Fitting a helical minibinder to a DUF4402 domain

The surface that this binder covers is a stretch of β-strands with loops at its edges, on a DUF4402 domain-containing protein from Synechococcus. It mixes small, hydrophobic, polar and acidic side chains. The binder is a helical miniprotein of 63 residues.

Target sequence: MDFLPKSTIWLIAAGLATPLSPALAQTGGQFTLAASFAYSYEQIQHGSTTFTGGNLEGGATIVSGQGALFPAGQNFLQSCVVFSEESAGGLSLTAPCTLTETKEYGGDTLFFVSIRDQGGVADPSSGGAGRMNLVGGTGKYADVTGQCSYETQYLNASTLVTTAECAWSQP

Starting binder sequence: SEEEERGKRRVEILHRFIKLNAKDPEDREEAYDQVETMIKNDKKLDEETKKKLLKLLEELRKE

The predicted pose of the binder on its target:
């Protein structure tokens, strides 16, 4: 008699009590990021339209930051998949990416998607600029949102650098 | 100008990135040479802006 009602009541009450404290404690901030990458792209054509696909792999560092999530000096491993289409009507480029903390920072991952607004693909003379949308992550980056403006410069056939200025928020 | 100010912020960000990540003096100098080449090759920058950015880079790399 006493075992069943008391155990059930306590389990139900305990399960309802805990919002995620860290996600609720941080409201937002700004940071700047720099990264360097090796890139590997392949291209095909459908008539006058060029499609480019490939990947970026490299490292990113927080150069300056506010708040607990993005301290200056923090490093990430960064991986992206890149999709691009170029025709007489212009260029479209989208790159979903992960920033994974190194072990000393806990190994949590931030998700973002880069979108090109200006410039070319793999062209050292023009580079590119666009936006990044921060779209959550794991652990401490759960429910992070934000936007960055970025600039990319292609250094050669396999290497690029990116700088970004970001604003973020978290519920 | 707006383009000049964006260029200055980019150079400052890359300088900080180099100082945080390139600990060997030879690696540091190679990284600064890459930034110099990046500025020289940027067709969106006029020559006066390139000159200002290269001067900024030289001042920062002496720190």
């Amino acid at each position: 008699m006493d075992f069943l009602p008391k155990s059930t009541i306590w389990l139900i009450a305990a399960g309802l009590a805990t919002p995620l404290s860290p996600a609720l404690a941080q409201t937002g901030g700004q940071f700047t990021l720099a990264a360097s990458f090796a890139y590997s792209y392949e291209q095909i054509q459908h008539g006058s339209t060029t499609f480019t696909g490939g990947n970026l792999e490299g490292g990113a560092t927080i150069v300056s930051g506010q708040g607990a999530l993005f301290p200056a000096g923090q490093n990430f491993l960064q991986s992206c998949v890149v999709f691009s289409e170029e025709s007489a009507g212009g260029l479209s480029l989208t790159a979903p990416c992960t920033l994974t903390e190194t072990k000393e920072y806990g190994g949590d991952t931030l998700f973002f998607v880069s979108i090109r607004d200006q410039g070319g693909v793999a062209d050292p003379s023009s580079g590119g600029a666009g936006r990044m949308n921060l779209v959550g992550g794991t652990g401490k980056y759960a429910d992070v949102t934000g936007q960055c403006s970025y600039e990319t410069q292609y250094l050669n056939a396999s290497t690029l650098v990116t700088t970004a200025e970001c604003a973020w928020s978290q519920p | 100008s707006e383009e000049e100010e964006r260029g200055k912020r980019r150079v400052e960000i890359l300088h900080r990135f180099i100082k945080l990540n390139a600990k060997d003096p030879e690696d540091r100098e190679e990284a600064y040479d890459q930034v110099e080449t990046m500025i020289k090759n940027d067709k969106k920058l006029d020559e006066e802006t390139k000159k200002k950015l290269l001067k900024l880079l030289e001042e920062l790399r002496k720190e």

Every structure and binding effect described here is computed rather than measured. Each trial mutates the best design so far, and mutations always refer to the binder.

Trial 1 makes L20Y in helix 1. The starting design has no reliable placement on the target, so the leucine has no contacts to report. The mutation is predicted to make it bind the target better, and is kept. Y20 rests against target T61, V63, A72 and G73, where a broad ring probably covers the small side chains more fully than leucine can.

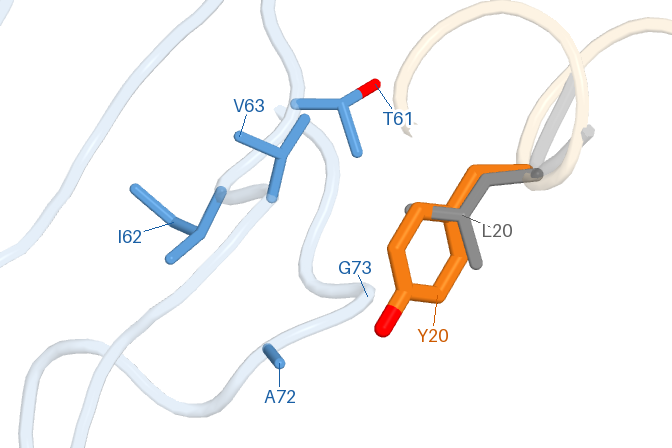
L20Y, with the old side chain in gray, the new one in orange and target T61, I62, V63, A72 and G73 in blue. Throughout, dashed lines are the polar contacts of just the one model drawn; the text follows the consensus of the predictions, so the two can differ.

Trial 2 combines F17S and Y20S. Binder F17, a helical turn from Y20, lies over target A34, A35, S36 and T61. The pair leaves a far weaker predicted binder and is discarded. No dependable binding position remains. Serines presumably bury too little surface, although this trial cannot divide the loss between them.

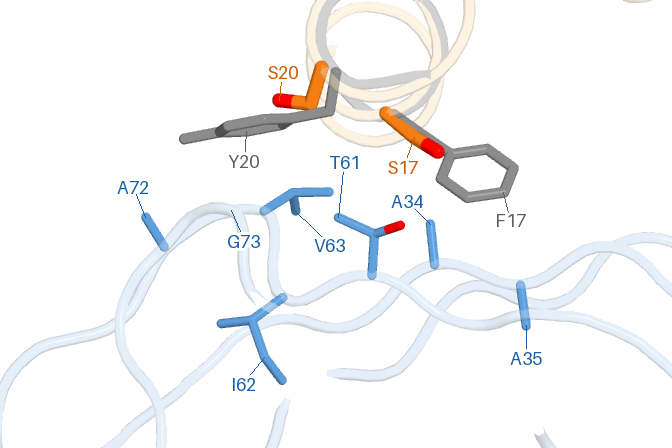
F17S and Y20S, overlaid on the earlier pose, with target A34, A35, T61, V63, A72 and G73.

Trial 3 tries F17W, enlarging the ring that covers target A34 through S36 and T61. The modelled interface is plausibly less stable, so phenylalanine stays. The variant cannot be placed with confidence, perhaps because the wider indole fits poorly between helix and sheet.

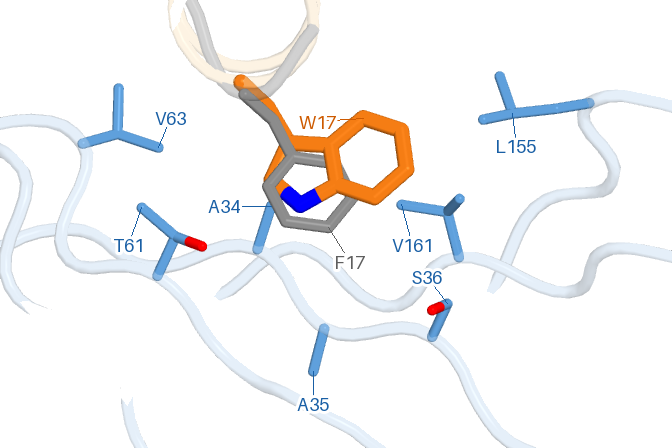
F17W beside target A34, A35, S36, T61, V63, L155 and V161.

Trial 4 makes R6Y and R16Y in helix 1, where R6 forms a salt bridge with target E151 and R16 leans on target V63. The predicted outcome for engagement of the target is a large loss, and neither is kept. The binding position becomes uncertain. Removing positive charge near an acidic patch may contribute, but so may the shape of either ring.

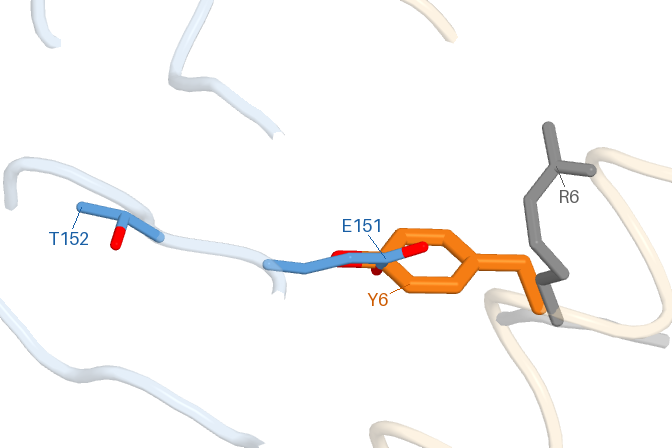
R6Y, overlaid on the earlier pose, with target E151 and T152.

Trial 5 makes N41R in helix 2, where the asparagine only grazes target P124 and S125. Put simply, the binder is expected to stick more tightly, and R41 is carried forward. It packs against both loop residues and hydrogen bonds to the backbone of target L155. Arginine's length probably brings its donor groups to a backbone that asparagine cannot reach.

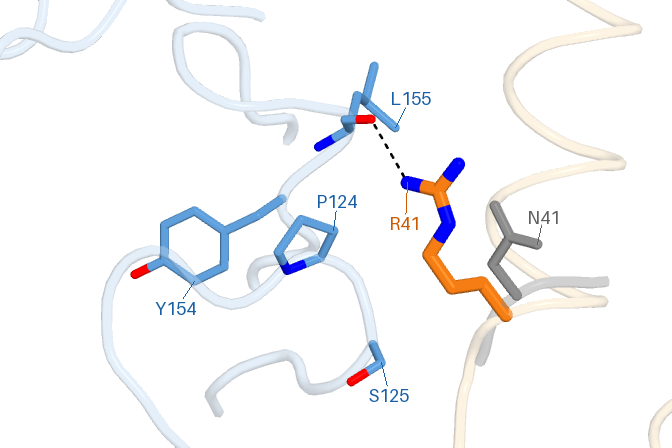
N41R beside target P124, S125, Y154 and L155.

Trial 6 tries F17N, putting a small amide in place of the ring on target A34, A35, S36 and T61. The design is predicted to bind far worse, and F17 stays. It no longer settles in a clear position. Asparagine likely covers too little of this patch and is costly to withdraw from water.

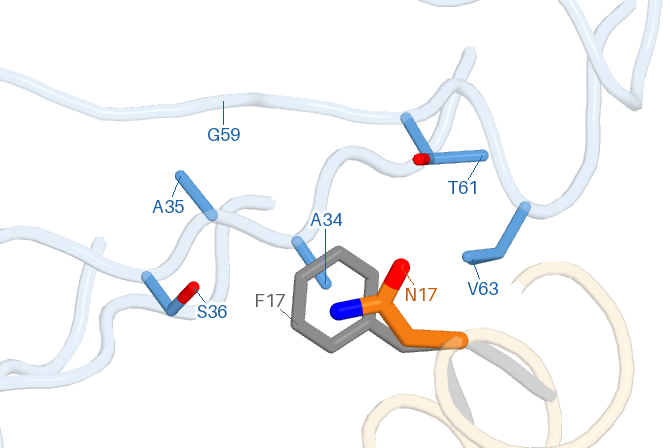
F17N, overlaid on the earlier pose, with target A34, A35, S36, G59, T61 and V63.

Trial 7 makes Y20A, removing the ring that touches target T61, V63, A72 and G73. This leaves a much weaker binder in the prediction, so tyrosine is retained. No reliable complex emerges. Since alanine suits helices well, the likely cause is lost packing rather than a damaged helix.

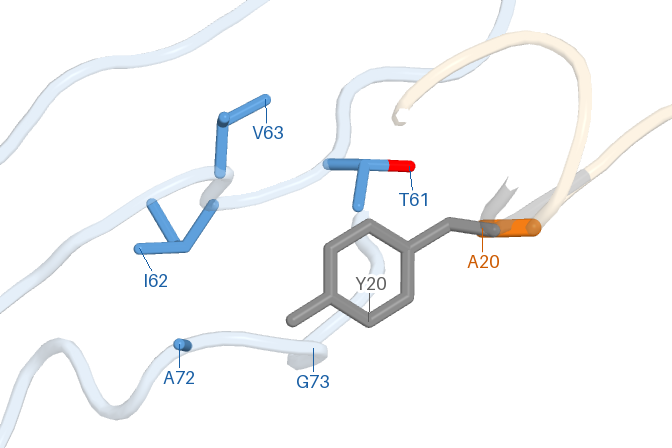
Y20A beside target T61, I62, V63, A72 and G73.

Trial 8 pairs R6K with D42N. Binder R6 bridges to target E151, while D42, in a binder loop, brushes target S125 and Q153. The computed interface is plausibly more stable, and both mutations join the best design so far. K6 only skims E151, and N42 lightly touches target S125, S126 and Q153. Elsewhere, binder R9 gains a hydrogen bond to target T32 and packing against E165. These contacts, or the removal of a negative charge, may outweigh the lost salt bridge.

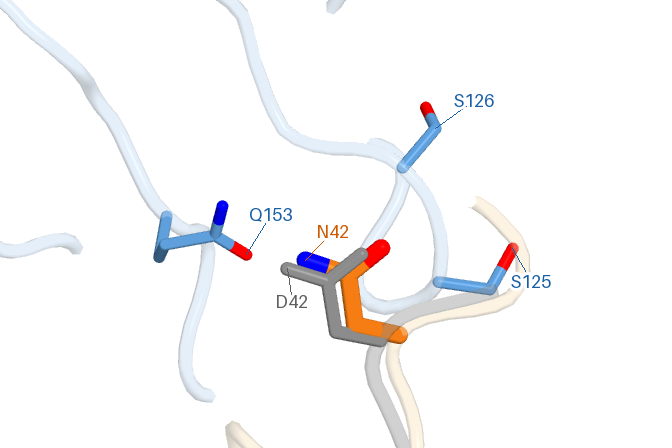
D42N beside target S125, S126 and Q153.

Trial 9 makes R10M in helix 1, replacing an arginine that packs against target E151 and forms a salt bridge with it. The predicted result for engagement is a large loss, and the variant is set aside. Its placement is unresolved, which suggests that this particular design leans on the charge pair.

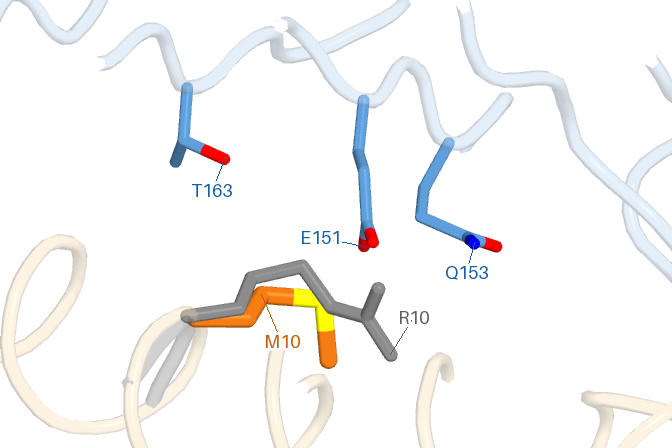
R10M, overlaid on the earlier pose, with target E151, Q153 and T163.

Trial 10 reverses a charge with E29K, at a helix 2 position that makes no lasting contact with the target. Put simply, the binder is predicted to stick about as before, and E29 stays. The lysine also finds no steady partner, which probably explains the indifference.

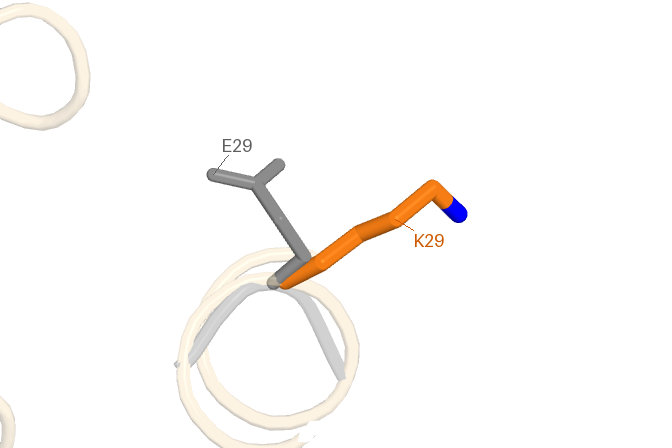
E29K, with the old binder overlaid on the new pose and no target residue near enough to draw.

Trial 11 combines R10M, R16K and K19M in helix 1 with E48D in helix 3. R10 pairs with target E151, R16 touches target V63, and the other two have no consistent contacts. The set is predicted to make the design bind better, and all four are kept. M10 packs against target Q153, K16 still meets V63, and M19 and D48 remain unengaged. Binder L14 gains contact with target V161, while binder R9 loses its hydrogen bond to T32. R10M was very harmful alone, so its effect evidently depends on the accompanying mutations, in a way the contacts do not explain.

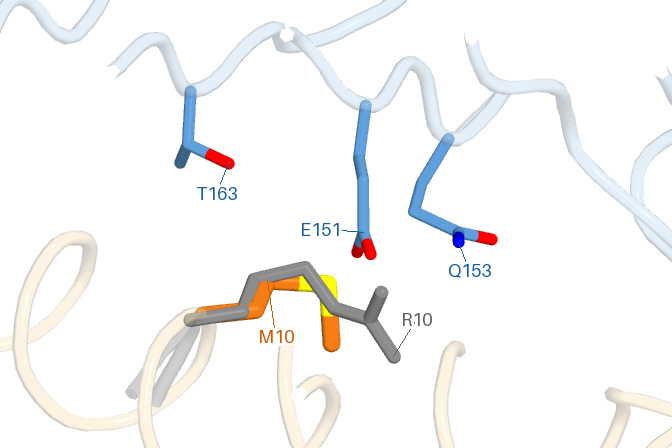
R10M beside target E151, Q153 and T163.

Trial 12 makes K16V and K44Q. Binder K16 lies against target V63, and the loop residue K44 against target S126. The pair leaves a far weaker predicted binder and is dropped. No trustworthy placement survives. Valine is short and poorly suited to helices, and both mutations remove positive charge, so either could be responsible.

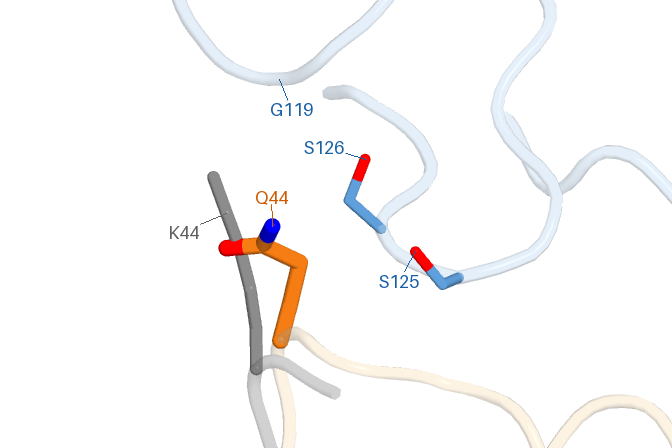
K44Q, overlaid on the earlier pose, with target G119, S125 and S126.

Trial 13 makes E5A in helix 1 and V35I in helix 2, at positions without steady target contacts. The modelled interface is plausibly more stable, and both are carried forward. I35 just reaches target L155 and binder Q34 now packs against it too, though binder Y20 loses contact with target A72. A closer fit around L155 may help, as may alanine's preference for helices, but the two mutations are not tested separately.

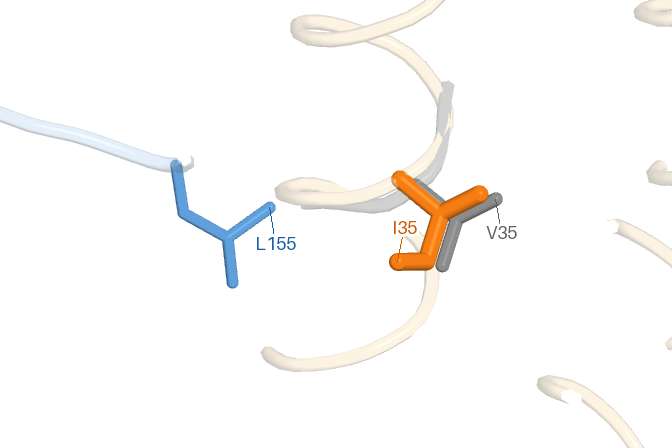
V35I beside target L155.

Trial 14 tries R41Y. In the best design so far, R41 packs against target P124 and hydrogen bonds to the backbone of P124, Y154 and L155. The computed outcome for engagement is a loss, so arginine stays. Y41 merely brushes target S125, presumably because a rigid ring with a hydroxyl cannot reproduce the flexible reach and spread of donors that arginine offers.

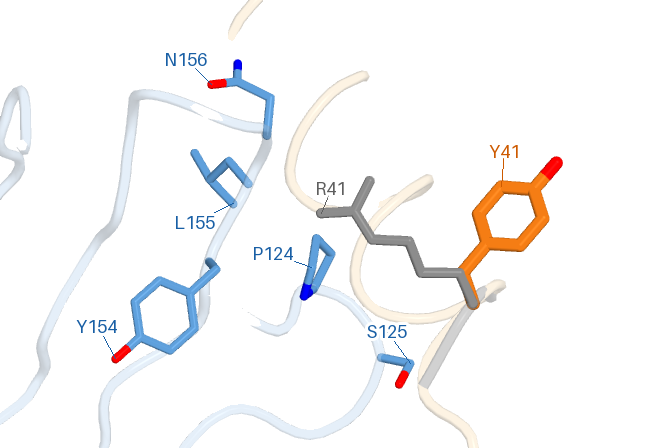
R41Y beside target P124, S125, Y154, L155 and N156.

Trial 15 makes R9L, L14E, K16L and F17Y along helix 1. R9 forms a salt bridge with target E165, L14 touches target V161 and T163, K16 meets target V63, and F17 covers target A34 through S36 and T61. In short, the binder is expected to stick far less tightly, and the set is rejected. It has no well-defined position on the target. A broken salt bridge, a charge at a nonpolar contact and an added ring hydroxyl are all possible causes.

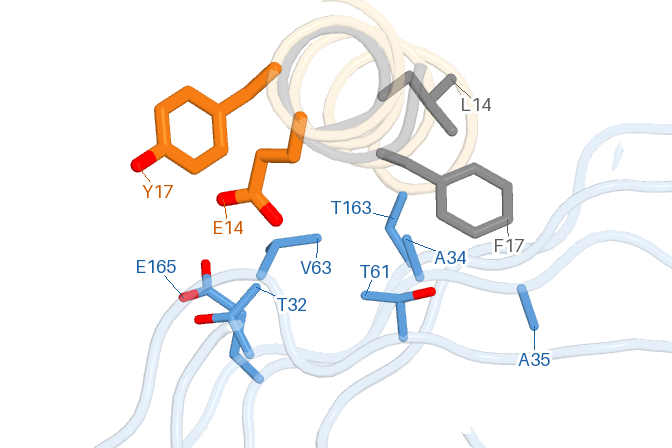
F17Y and L14E, overlaid on the earlier pose, with target T32, A34, A35, T61, V63, T163 and E165.

Trial 16 pairs I13L with R41H. Binder I13, in helix 1, sits against target T32, T163 and E165, while R41 bonds to the target backbone. The design is predicted to bind worse, and neither mutation is kept. L13 retains only T163, and H41 just grazes target P124 and S125, although binder M10 gains contact with T163. The lost hydrogen bonds echo trial 14, and leucine's different branching may add to the cost.

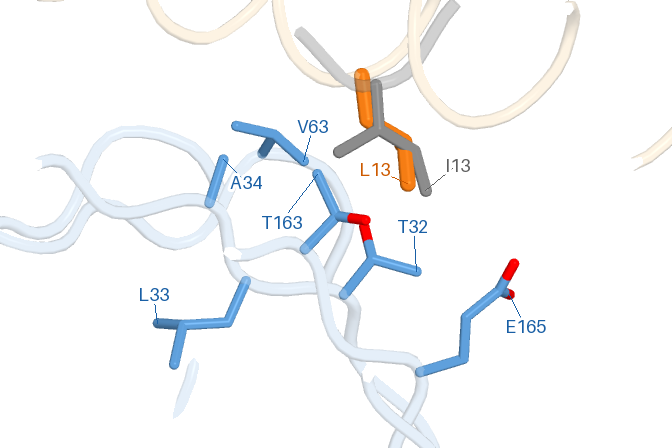
I13L beside target T32, L33, A34, V63, T163 and E165.

Trial 17 makes F17I, offering a branched aliphatic side chain where the ring meets target A34, A35, S36 and T61. This leaves a much weaker binder by prediction, and F17 stays. The complex loses its defined arrangement, suggesting that the patch needs phenylalanine's size and flatness as well as its hydrophobicity.

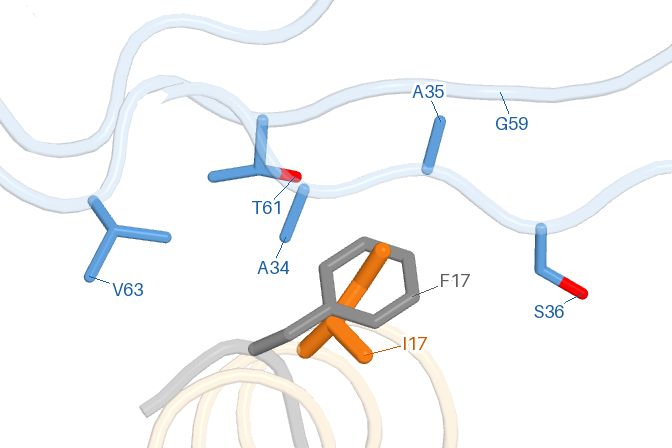
F17I beside target A34, A35, S36, G59, T61 and V63.

Trial 18 combines F17Y, on that same patch, with K43H in the binder loop. K43 packs against target S125, and their backbones share a hydrogen bond. The predicted interface is plausibly far less stable, and both are discarded. Yet Y17 keeps the ring's contacts and adds hydrogen bonds to target S36 and to the backbone of S36 and G59. H43 keeps the lysine's contacts and adds a hydrogen bond to S125, while binder K44 loses contact with target S126. These changes do not readily explain so large a loss. Burying a hydroxyl may cost more than its bonds repay, or the loop may shift unfavorably.

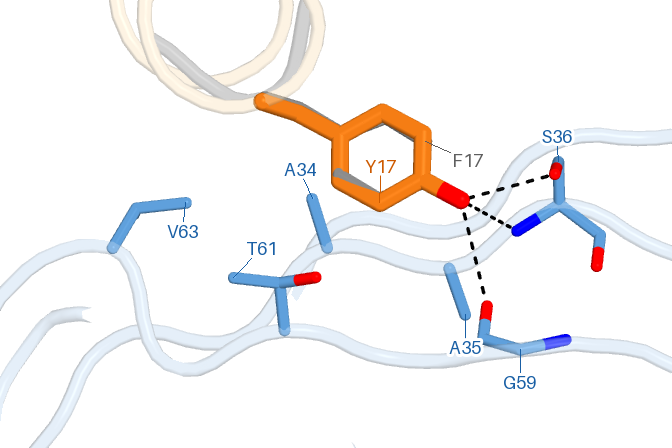
F17Y beside target A34, A35, S36, G59, T61 and V63.

The best design overall is the one from trial 13, carrying E5A, R6K, R10M, R16K, K19M, L20Y, V35I, N41R, D42N and E48D. It is predicted to bind far better than the start, with a confidently modelled interface.

Final binder sequence: SEEEAKGKRMVEILHKFIMYNAKDPEDREEAYDQIETMIKRNKKLDEDTKKKLLKLLEELRKE

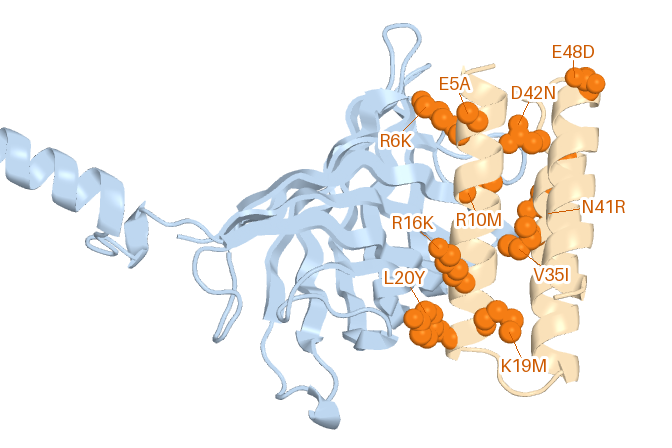
The whole final complex, with the target in pale blue, the binder in pale orange and side chains that differ from the start as orange spheres.

Against this target, the predictions favor a helix that lays two aromatic rings on the strands: phenylalanine at binder position 17, over target A34 through S36 and T61, and tyrosine at position 20, over target T61, V63 and G73. Around them, binder M10, I13 and L14 supply nonpolar packing, R9 pairs with target E165, N21 hydrogen bonds to target T61, and lysine or arginine at position 16 rests on target V63. They also favor a second hold, with arginine at binder position 41 bonding to the backbone of target P124, Y154 and L155. Binder Q34 and M38 flank it against target L155, and K43 and K44 meet target S125 and S126.

The predictions argue against smaller, branched or bulkier replacements for binder F17, small residues at position 20, and rings in place of R41. Tyrosine at position 17 is suspect, though tested only alongside other mutations. Removing positive charges from the interface is usually accompanied by a predicted loss, but R10M shows that context can change this, and extra hydrogen bonds alone are no assurance of better predicted binding.